Engineer: The target is the mycothiol-dependent maleylpyruvate isomerase metal-binding domain-containing protein from Actinomycetota.

Target sequence: MTSQDDYVAASIIFGQQLMELADDEWFFSTPCPEWDVRTIVAHVILGEAMFVDLLKGGVIESFTDIDVSILGPNPIATWRGTAVAAIDVASQQEVETKKYEHPLGNIDGTTIIGLRVTENLVHASDIAQACGRRIELPNELADRCLDFWAPLTDALSASDMIGDPVMPPEDASPGIRLLCLMGREINFLP

Starting nanobody, numbered sequentially: QVQLQESGGGLVQAGGSLRLSCAASGNISIIAAMGWYRQAPGKEREFVAGIGKRRTQYADSVKGRFTISRDNAKNTVYLQMNSLKPEDTAVYYCAALNRNTGELYWGQGTQVTVSS

A model of the two together, with the target as the first chain:
């Protein structure tokens, strides 16, 4: 089981949420403050494009205001193109050992992929929740994300990129634990 | 290794109030949030209230009646329970969220009994 396999799985999960969107649901508010569904999708697309640029020798810039025009006339096609490109560059052999200049520091390719995996899973859940749906993240995938974040939580808790953790239900699945650690109040929580 | 010690439970008449306390000790640095759950006889344990760095959460059944707060100097969280009803009768458990795993540490529980 590789970080590339996890990235493919996470991209599929995110893409499934896009395929289920009705036209008006693109404008629904999400758990991300001030972001509607369009903005989340644009954010994911931008992140994939920056990831591709970084792995090809470029430099990732810090996040800026998101311009939803990046979606273009066919947002799903735009997302599919960037997701395929991102998966392709993530599959390169040297990515696992090479270090890259990222806004979070000089970090290896497997760490950058883990960030993208988590982004896809959490934002898939954000879209589902905005639309009144629940999503179940695969247990093993969510467990690997939890293991990935465990040594990194102090570094990221100083960042405003992730919401404060919230208390989970008793006997929460790994997916629910991950979402709660990322500050997501799940619909079935009281 | 986190230890949680609840206190403040007891018997109270309907309409009355109780204040629960939970002191945390051990490896405090891994606690991301703390909260209260309760278990009535024959029922599953359910979430009551939680407090993180900047946010509080409440179950719908207790909103407006219960208030969670904390004293960081003492590593202690409190649950102020007002306007108590017989259906609030339960064992109340303190819980602490492990920042690294998303799992909960549990206290031993304290009984709250609300008589009609």
């Amino acid at each position: 089981m590789t970080s590339q396999d996890d990235y493919v799985a996470a991209s599929i999960i995110f893409g499934q949420q896009l395929m289920e969107l009705a036209d008006d649901e693109w404008f629904f508010s999400t758990p991300c403050p001030e972001w509607d569904v369009r903005t989340i999708v644009a954010h994911v697309i931008l992140g994939e494009a920056m990831f591709v640029d970084l792995l090809k020798g470029g430099v990732i810039e810090s996040f800026t205001d998101i311009d939803v025009s990046i979606l273009g006339p066919n947002p799903i096609a735009t997302w599919r193109g960037t997701a395929v490109a991102a998966i392709d560059v993530a599959s390169q052999q040297e990515v696992e050992t090479k270090k890259y200049e990222h806004p979070l520091g000089n970090i290896d390719g497997t760490t950058i992929i883990g960030l993208r995996v988590t982004e896809n899973l959490v934002h898939a859940s954000d879209i589902a929740q905005a639309c009144g749906r629940r999503i179940e993240l695969p247990n093993e995938l969510a467990d690997r994300c939890l293991d990935f974040w465990a040594p990194l939580t102090d570094a990221l808790s100083a960042s405003d990129m992730i919401g404060d953790p919230v208390m989970p239900p008793e006997d929460a699945s790994p997916g629910i634990r991950l979402l709660c650690l990322m500050g997501r109040e799940i619909n079935f929580l009281p | 290794q986190v230890q949680l010690q609840e206190s403040g439970g007891g018997l109270v008449q309907a309409g009355g109030s109780l204040r629960l306390s939970c002191a945390a000790s051990g490896n405090i640095s891994i606690i991301a949030a703390m909260g209260w759950y309760r278990q009535a006889p024959g029922k599953e344990r359910e979430f009551v209230a939680g407090i993180g760095k900047r946010r509080t959460q409440y179950a719908d059944s207790v909103k407006g009646r219960f208030t969670i707060s904390r004293d960081n100097a003492k590593n202690t969280v409190y649950l102020q329970m007002n306007s108590l009803k017989p259906e609030d009768t339960a064992v109340y458990y303190c819980a602490a969220l492990n920042r690294n795993t998303g799992e909960l540490y549990w206290g031993q529980g304290t009984q709250v009994t609300v008589s009609s």

Analyst: Every structure and binding effect discussed here is predicted by computation, not measured.

Engineer: The first mutant changes the binder's CDR3 loop: Arg99 to Ile, Thr101 to Asn and Glu103 to Arg. What happens?

Analyst: Originally, Arg99 rests on target Thr153, while target Arg177 makes a hydrogen bond with the Thr101 backbone and a salt bridge with Glu103. The mutant ranks higher and becomes the reference. Ile99 reaches target Leu156 as well as Thr153, Asn101 keeps the backbone bond, and binder Asn100 loses contact with target Ala150. Arg103 lies against Arg177 despite their like charges, so that salt bridge appears dispensable.

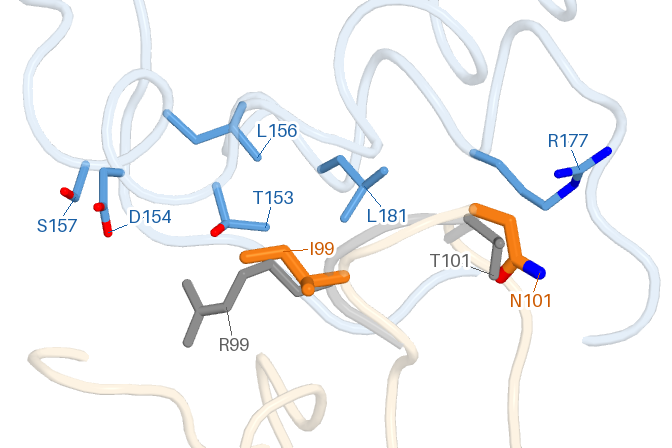
Arg99 to Ile and Thr101 to Asn, with old side chains gray, new ones orange and target residues, including Thr153, Leu156 and Arg177, blue. Dashes in these pictures mark polar contacts in a single prediction; the text follows the consensus of the predictions, so the two can differ.

Engineer: What about returning Ile99 to Arg, with Asn100 to Leu? Asn100 only grazes target Leu146, Ala150 and Thr153.

Analyst: This comes out ahead in the prediction, and both mutations enter the reference. Arg99 keeps Thr153 but gives up Leu156, and Leu100 touches the target as lightly as Asn did. The contacts don't explain the gain.

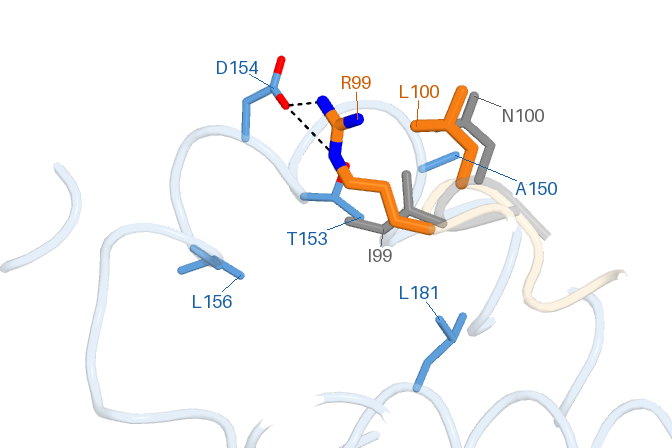
Ile99 to Arg and Asn100 to Leu, near target Ala150, Thr153 and Leu156.

Engineer: And Arg54 to Gly in CDR2, with Asn98 to Thr in CDR3?

Analyst: Arg54 holds target Asp164 through packing, a salt bridge and a backbone hydrogen bond, while Asn98 skims target Leu181. The pair is predicted to be deleterious. Gly54 retains only the backbone bond, though binder Lys53 now leans on Asp164, and Thr98 changes little. Losing the arginine side chain may be the cost.

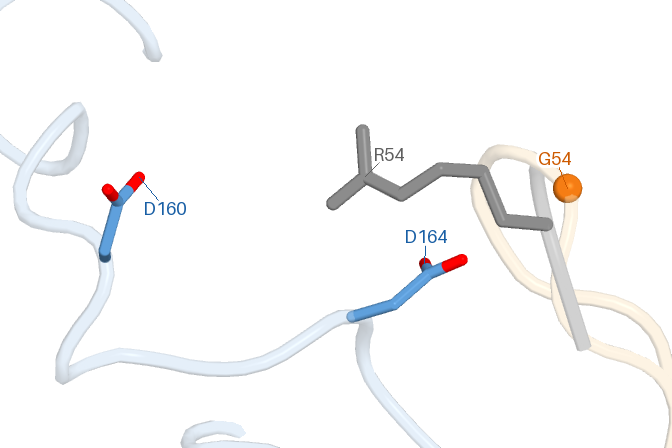
Arg54 to Gly, beside target Asp160 and Asp164.

Engineer: Asn101 bonds to target Arg177 through its backbone, and Gly102 brushes target Pro168, Arg177 and Leu181. How do Asn101 to Tyr and Gly102 to Tyr fare?

Analyst: They rank far lower than the reference, and the binder cannot be placed reliably. Two aromatic rings may crowd this turn, or the loop may need glycine's flexibility.

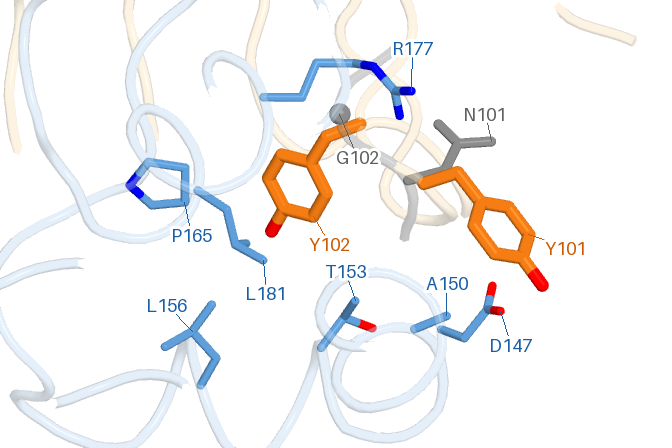
Asn101 to Tyr and Gly102 to Tyr, with target Asp147, Arg177 and Leu181.

Engineer: Take Arg54 to Lys and Leu100 to His. Arg54 pairs with target Asp164, and Leu100 sits loosely near target Ala150.

Analyst: The combination is predicted to be neutral, so the reference stays. Lys54 keeps the backbone bond but loses the salt bridge and packing. His100 settles against Ala150, and binder Lys53 bonds to the backbone of target Ser157. Gains and losses may cancel.

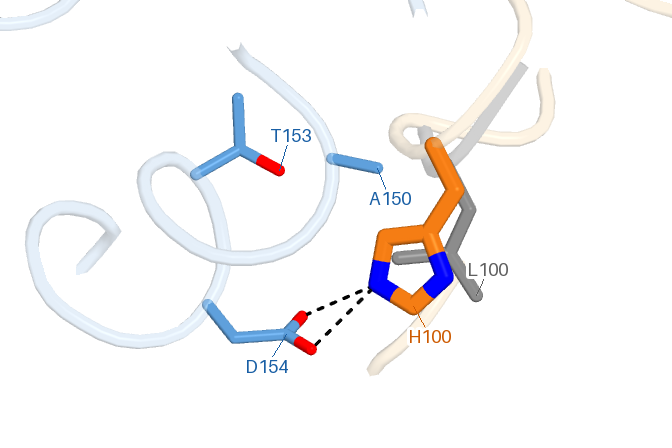
Leu100 to His, near target Ala150, Thr153 and Asp154.

Engineer: What of Ala33 to Val in CDR1, with Arg99 to Ile and Arg103 to Glu?

Analyst: The old residues touch target Met167, Thr153 and Arg177, respectively. This mutant underperforms in silico. Val33 adds target Pro165, Ile99 stays on Thr153, and Glu103 restores the salt bridge. Those contacts don't account for the drop, although valine may fit less comfortably than alanine.

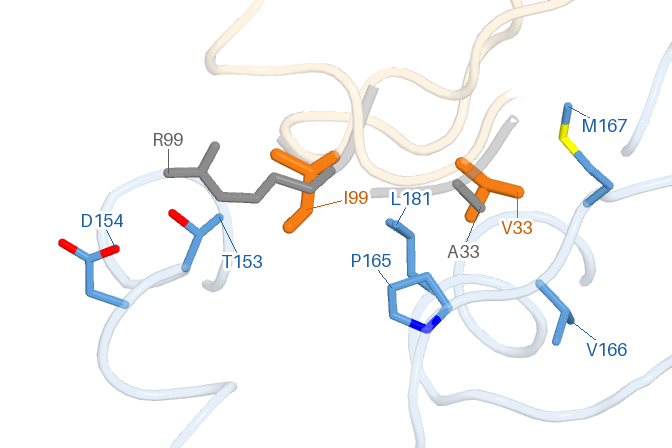
Ala33 to Val and Arg99 to Ile, with target Thr153, Pro165 and Met167.

Engineer: In CDR2, Gln57 lies on target Val166 and Met167 and bonds to the Met167 backbone. Arg99 is on target Thr153. What do Gln57 to Leu and Arg99 to Ile do?

Analyst: The mutant is more likely to bind, by the model, and is the new reference. Leu57 meets target Val166, Glu185 and Phe188, and the binder's framework Phe47 gains target Asn187 and Phe188. Ile99 keeps Thr153. The added nonpolar packing plausibly outweighs the lost hydrogen bond and the Arg54 salt bridge, which also goes, but neither mutation is tested alone.

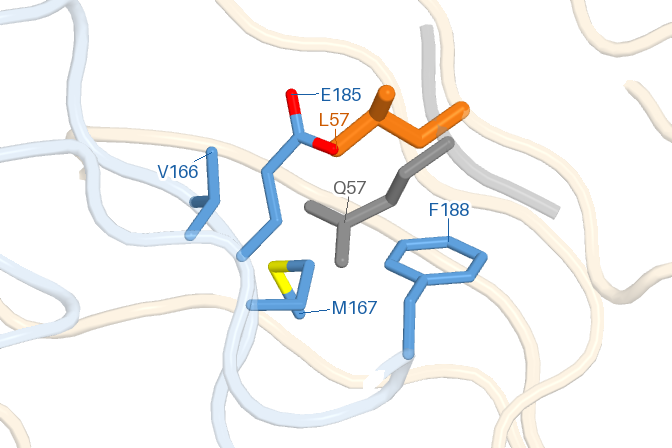
Gln57 to Leu, among target Val166, Met167, Glu185 and Phe188.

Engineer: Asn101 and Arg103 both contact target Arg177. How about Asn101 to Trp with Arg103 to Tyr?

Analyst: That comes out far behind in the prediction. Trp101 keeps the backbone bond, covers target Leu146, Asp147 and Ala150, and hydrogen-bonds to Asp147, while Tyr103 rests on Arg177. The contacts offer no clear cause, and a larger interface need not rank higher.

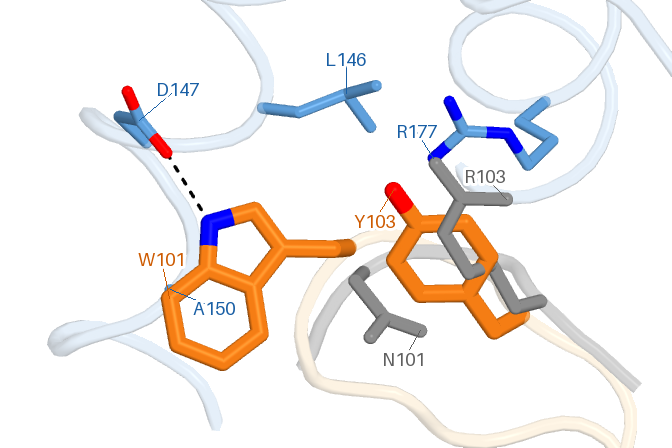
Asn101 to Trp and Arg103 to Tyr, with target Leu146, Asp147, Ala150 and Arg177.

Engineer: And Leu57 to Asn with Ile99 to Ala? Leu57 sits on target Val166, Glu185 and Phe188, and Ile99 on target Thr153.

Analyst: This mutant ranks lower. Asn57 hydrogen-bonds to Glu185 but loses the packing, and Ala99 hardly reaches Thr153. Binder Phe47 also leaves Asn187 and Phe188, and binder Arg55 loses a salt bridge to Glu185. Reduced nonpolar contact at either site is a likely cause.

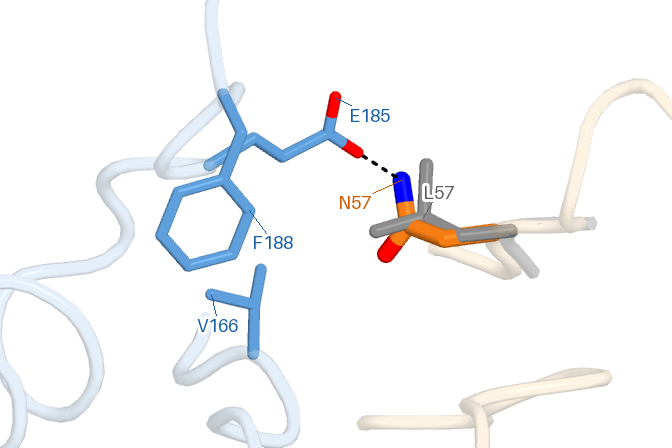
Leu57 to Asn, beside target Val166, Glu185 and Phe188.

Engineer: What follows from Arg55 to Glu and Arg103 to Tyr?

Analyst: Besides pairing with target Glu185, Arg55 bonds to the backbones of target Asp164 and Gly183. Arg103 lies along target Arg177. The pair is predicted to be strongly deleterious, with no dependable bound structure. Glutamate cannot donate those hydrogen bonds and would probably be repelled by Asp164 and Glu185, though Tyr103 may contribute.

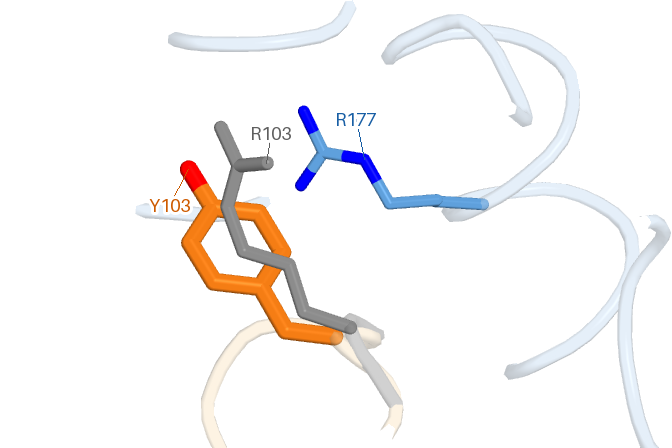
Arg103 to Tyr near target Arg177, laid onto the reference's pose.

Engineer: Gly35 in CDR1 just grazes target Met167, as Gly102 does target Pro168, Arg177 and Leu181. What about Gly35 to Gln and Gly102 to Leu?

Analyst: By the model, this is much less likely to bind, and its placement is uncertain. Either glycine may occupy a spot with little room for a side chain.

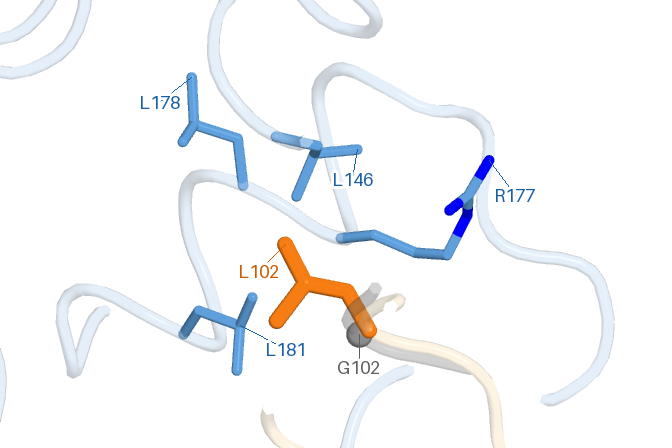
Gly102 to Leu, laid onto the reference's pose, with target Leu146, Arg177, Leu178 and Leu181.

Engineer: Consider Arg103 to Gln and Leu104 to Gly. The old side chains rest on target Arg177 and Pro168, respectively.

Analyst: The mutant underperforms badly in silico, and no convincing complex emerges. Glycine would remove the cover on Pro168 and might loosen the loop, but its effect cannot be separated from that of Gln103.

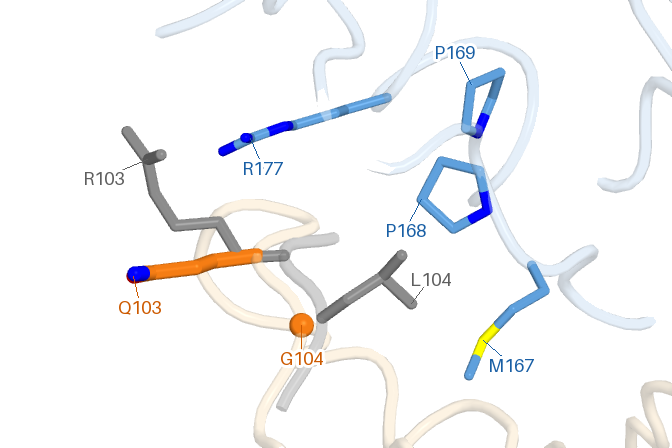
Arg103 to Gln and Leu104 to Gly, with target Met167, Pro168 and Arg177.

Engineer: How do Lys53 to Arg and Leu57 to Arg compare? The Lys53 backbone bonds to target Asp164, and Leu57 spans target Val166, Glu185 and Phe188.

Analyst: They rank far lower. Arg53 preserves the backbone bond. Arg57 stays on Val166 and forms a salt bridge with Glu185, but loses Phe188. This suggests the patch favors nonpolar packing over another charge pair.

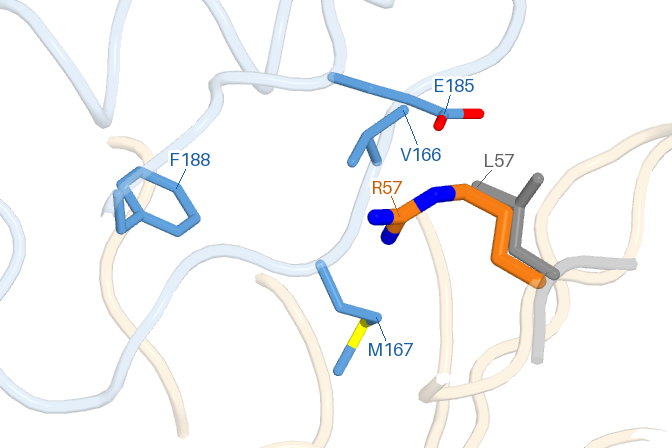
Leu57 to Arg, among target Val166, Glu185 and Phe188.

Engineer: And Ala33 to Val with Asn101 to Arg, where Ala33 touches target Met167 and Asn101 bonds to target Arg177?

Analyst: The prediction puts it behind the reference. Val33 adds Pro165 again. Arg101 keeps the backbone bond and forms salt bridges with target Asp143 and Asp147, but brings its charge close to Arg177. Binder Arg54 regains its salt bridge, while Lys53 loses its bond to Asp164 and Leu97 leaves target Leu181. Repulsion or a shifted fit could outweigh the gains.

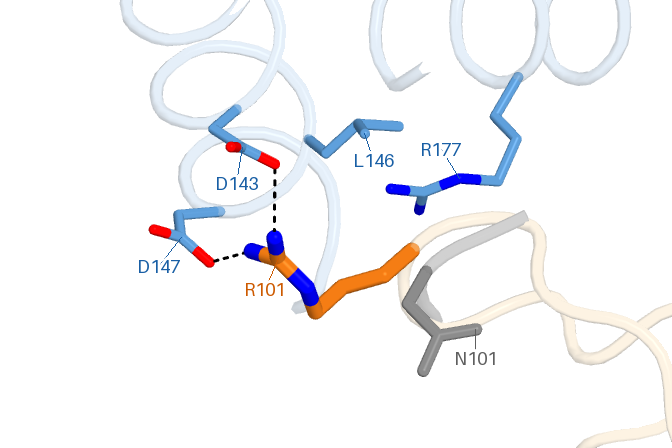
Asn101 to Arg, with target Asp143, Leu146, Asp147 and Arg177.

Engineer: What about Ala33 to Ile, again at target Met167, with Ala59 to Trp? Ala59, in CDR2, scarcely reaches target Phe188.

Analyst: Together they are predicted to be highly deleterious. Ile33 contacts target Val166 and Met167, and Trp59 lies on Phe188. Once more, Arg54 regains its salt bridge as Lys53 loses its backbone bond. The extra bulk may disturb how the binder sits.

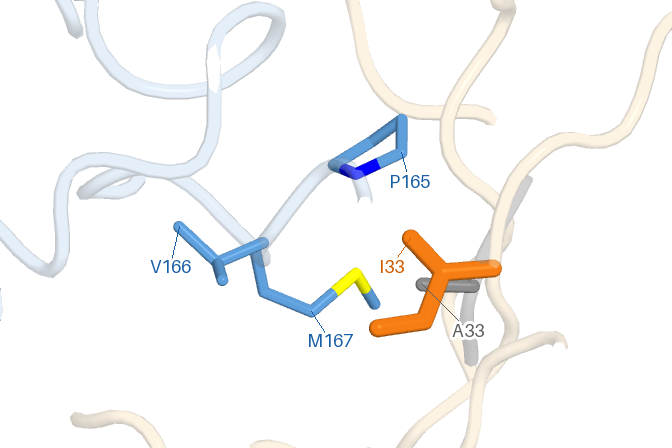
Ala33 to Ile, beside target Pro165, Val166 and Met167.

Engineer: How does a mutant with Ala33 to Tyr, Ala95 to Asn and Gly102 to Asp do?

Analyst: Ala33 rests on target Met167, Ala95 in CDR3 brushes it, and Gly102 skims target Pro168, Arg177 and Leu181. The mutant comes out far behind, with no trustworthy predicted arrangement. All three mutations enlarge small residues, so crowding is plausible.

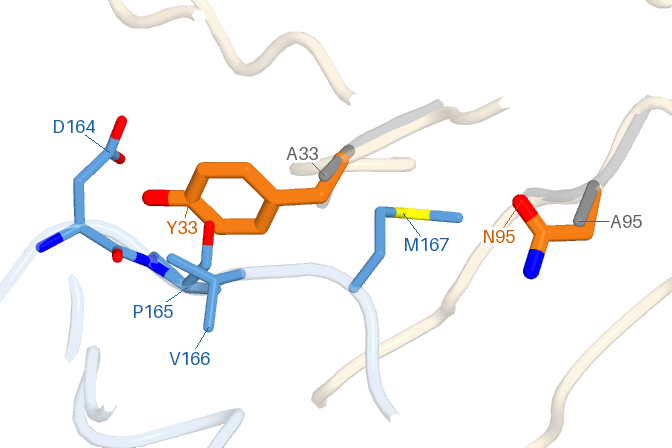
Ala33 to Tyr and Ala95 to Asn, laid onto the reference's pose, with target Asp164 through Met167.

Engineer: And Lys53 to Asn with Ile99 to His? The old residues contact target Asp164 and Thr153, respectively.

Analyst: This ranks much lower. Asn53 keeps the backbone bond, and His99 touches and hydrogen-bonds to Thr153. Elsewhere, binder Phe47 loses target Asn187 and Leu57 loses target Phe188, so the cost may be indirect.

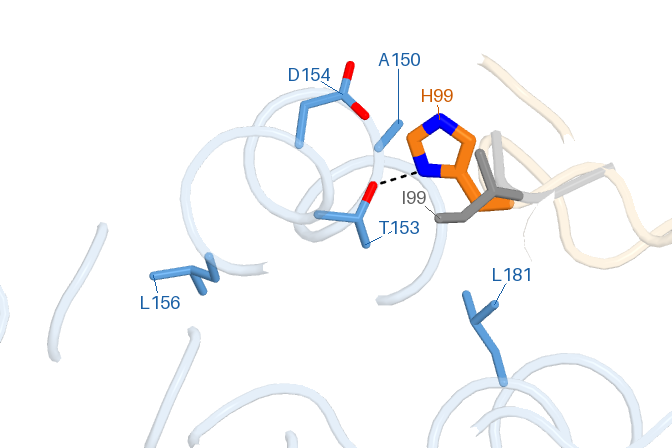
Ile99 to His, near target Thr153, Leu156 and Leu181.

Engineer: Which design is best overall?

Analyst: The reference carrying Gln57 to Leu, Arg99 to Ile, Asn100 to Leu, Thr101 to Asn and Glu103 to Arg. It ranks far higher than the start, and its interface is predicted with confidence.

Its sequence is: QVQLQESGGGLVQAGGSLRLSCAASGNISIIAAMGWYRQAPGKEREFVAGIGKRRTLYADSVKGRFTISRDNAKNTVYLQMNSLKPEDTAVYYCAALNILNGRLYWGQGTQVTVSS

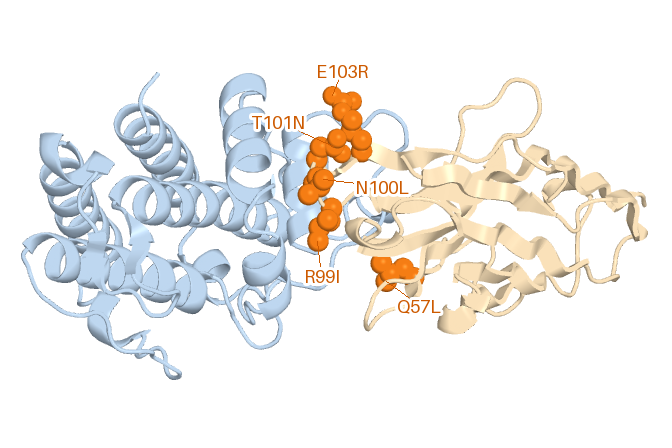
The whole final complex, with the target pale blue, the binder pale orange and side chains that differ from the start as orange spheres.

Engineer: What does this target want from a binder?

Analyst: The predictions favor a close fit around the target loop from Asp164 to Glu170. Binder Ala32, Ala33, Tyr37, Phe47, Leu97 and Leu104 provide nonpolar surface for target Pro165, Met167 and Pro168, while framework Arg45 and Trp106 meet Glu170. The CDR2 backbone at 53 and 54 holds Asp164, and Arg55 supplies hydrogen bonds and a positive charge for target Glu185.

They also favor leucine at binder position 57, joining Phe47 on target Phe188. In CDR3, Ile99 and Leu100 lie on target Thr153 and Ala150, though arginine is tolerated at 99, and Asn101 and Arg103 contact target Arg177.

Mutants that enlarge binder Ala33, Gly35 or Gly102, put a bulky residue at 101, make 55 acidic or strip the side chain from 104 all rank lower, and extra salt bridges are no guarantee of a predicted gain. Since every mutant combines mutations, these preferences for single positions remain inferences.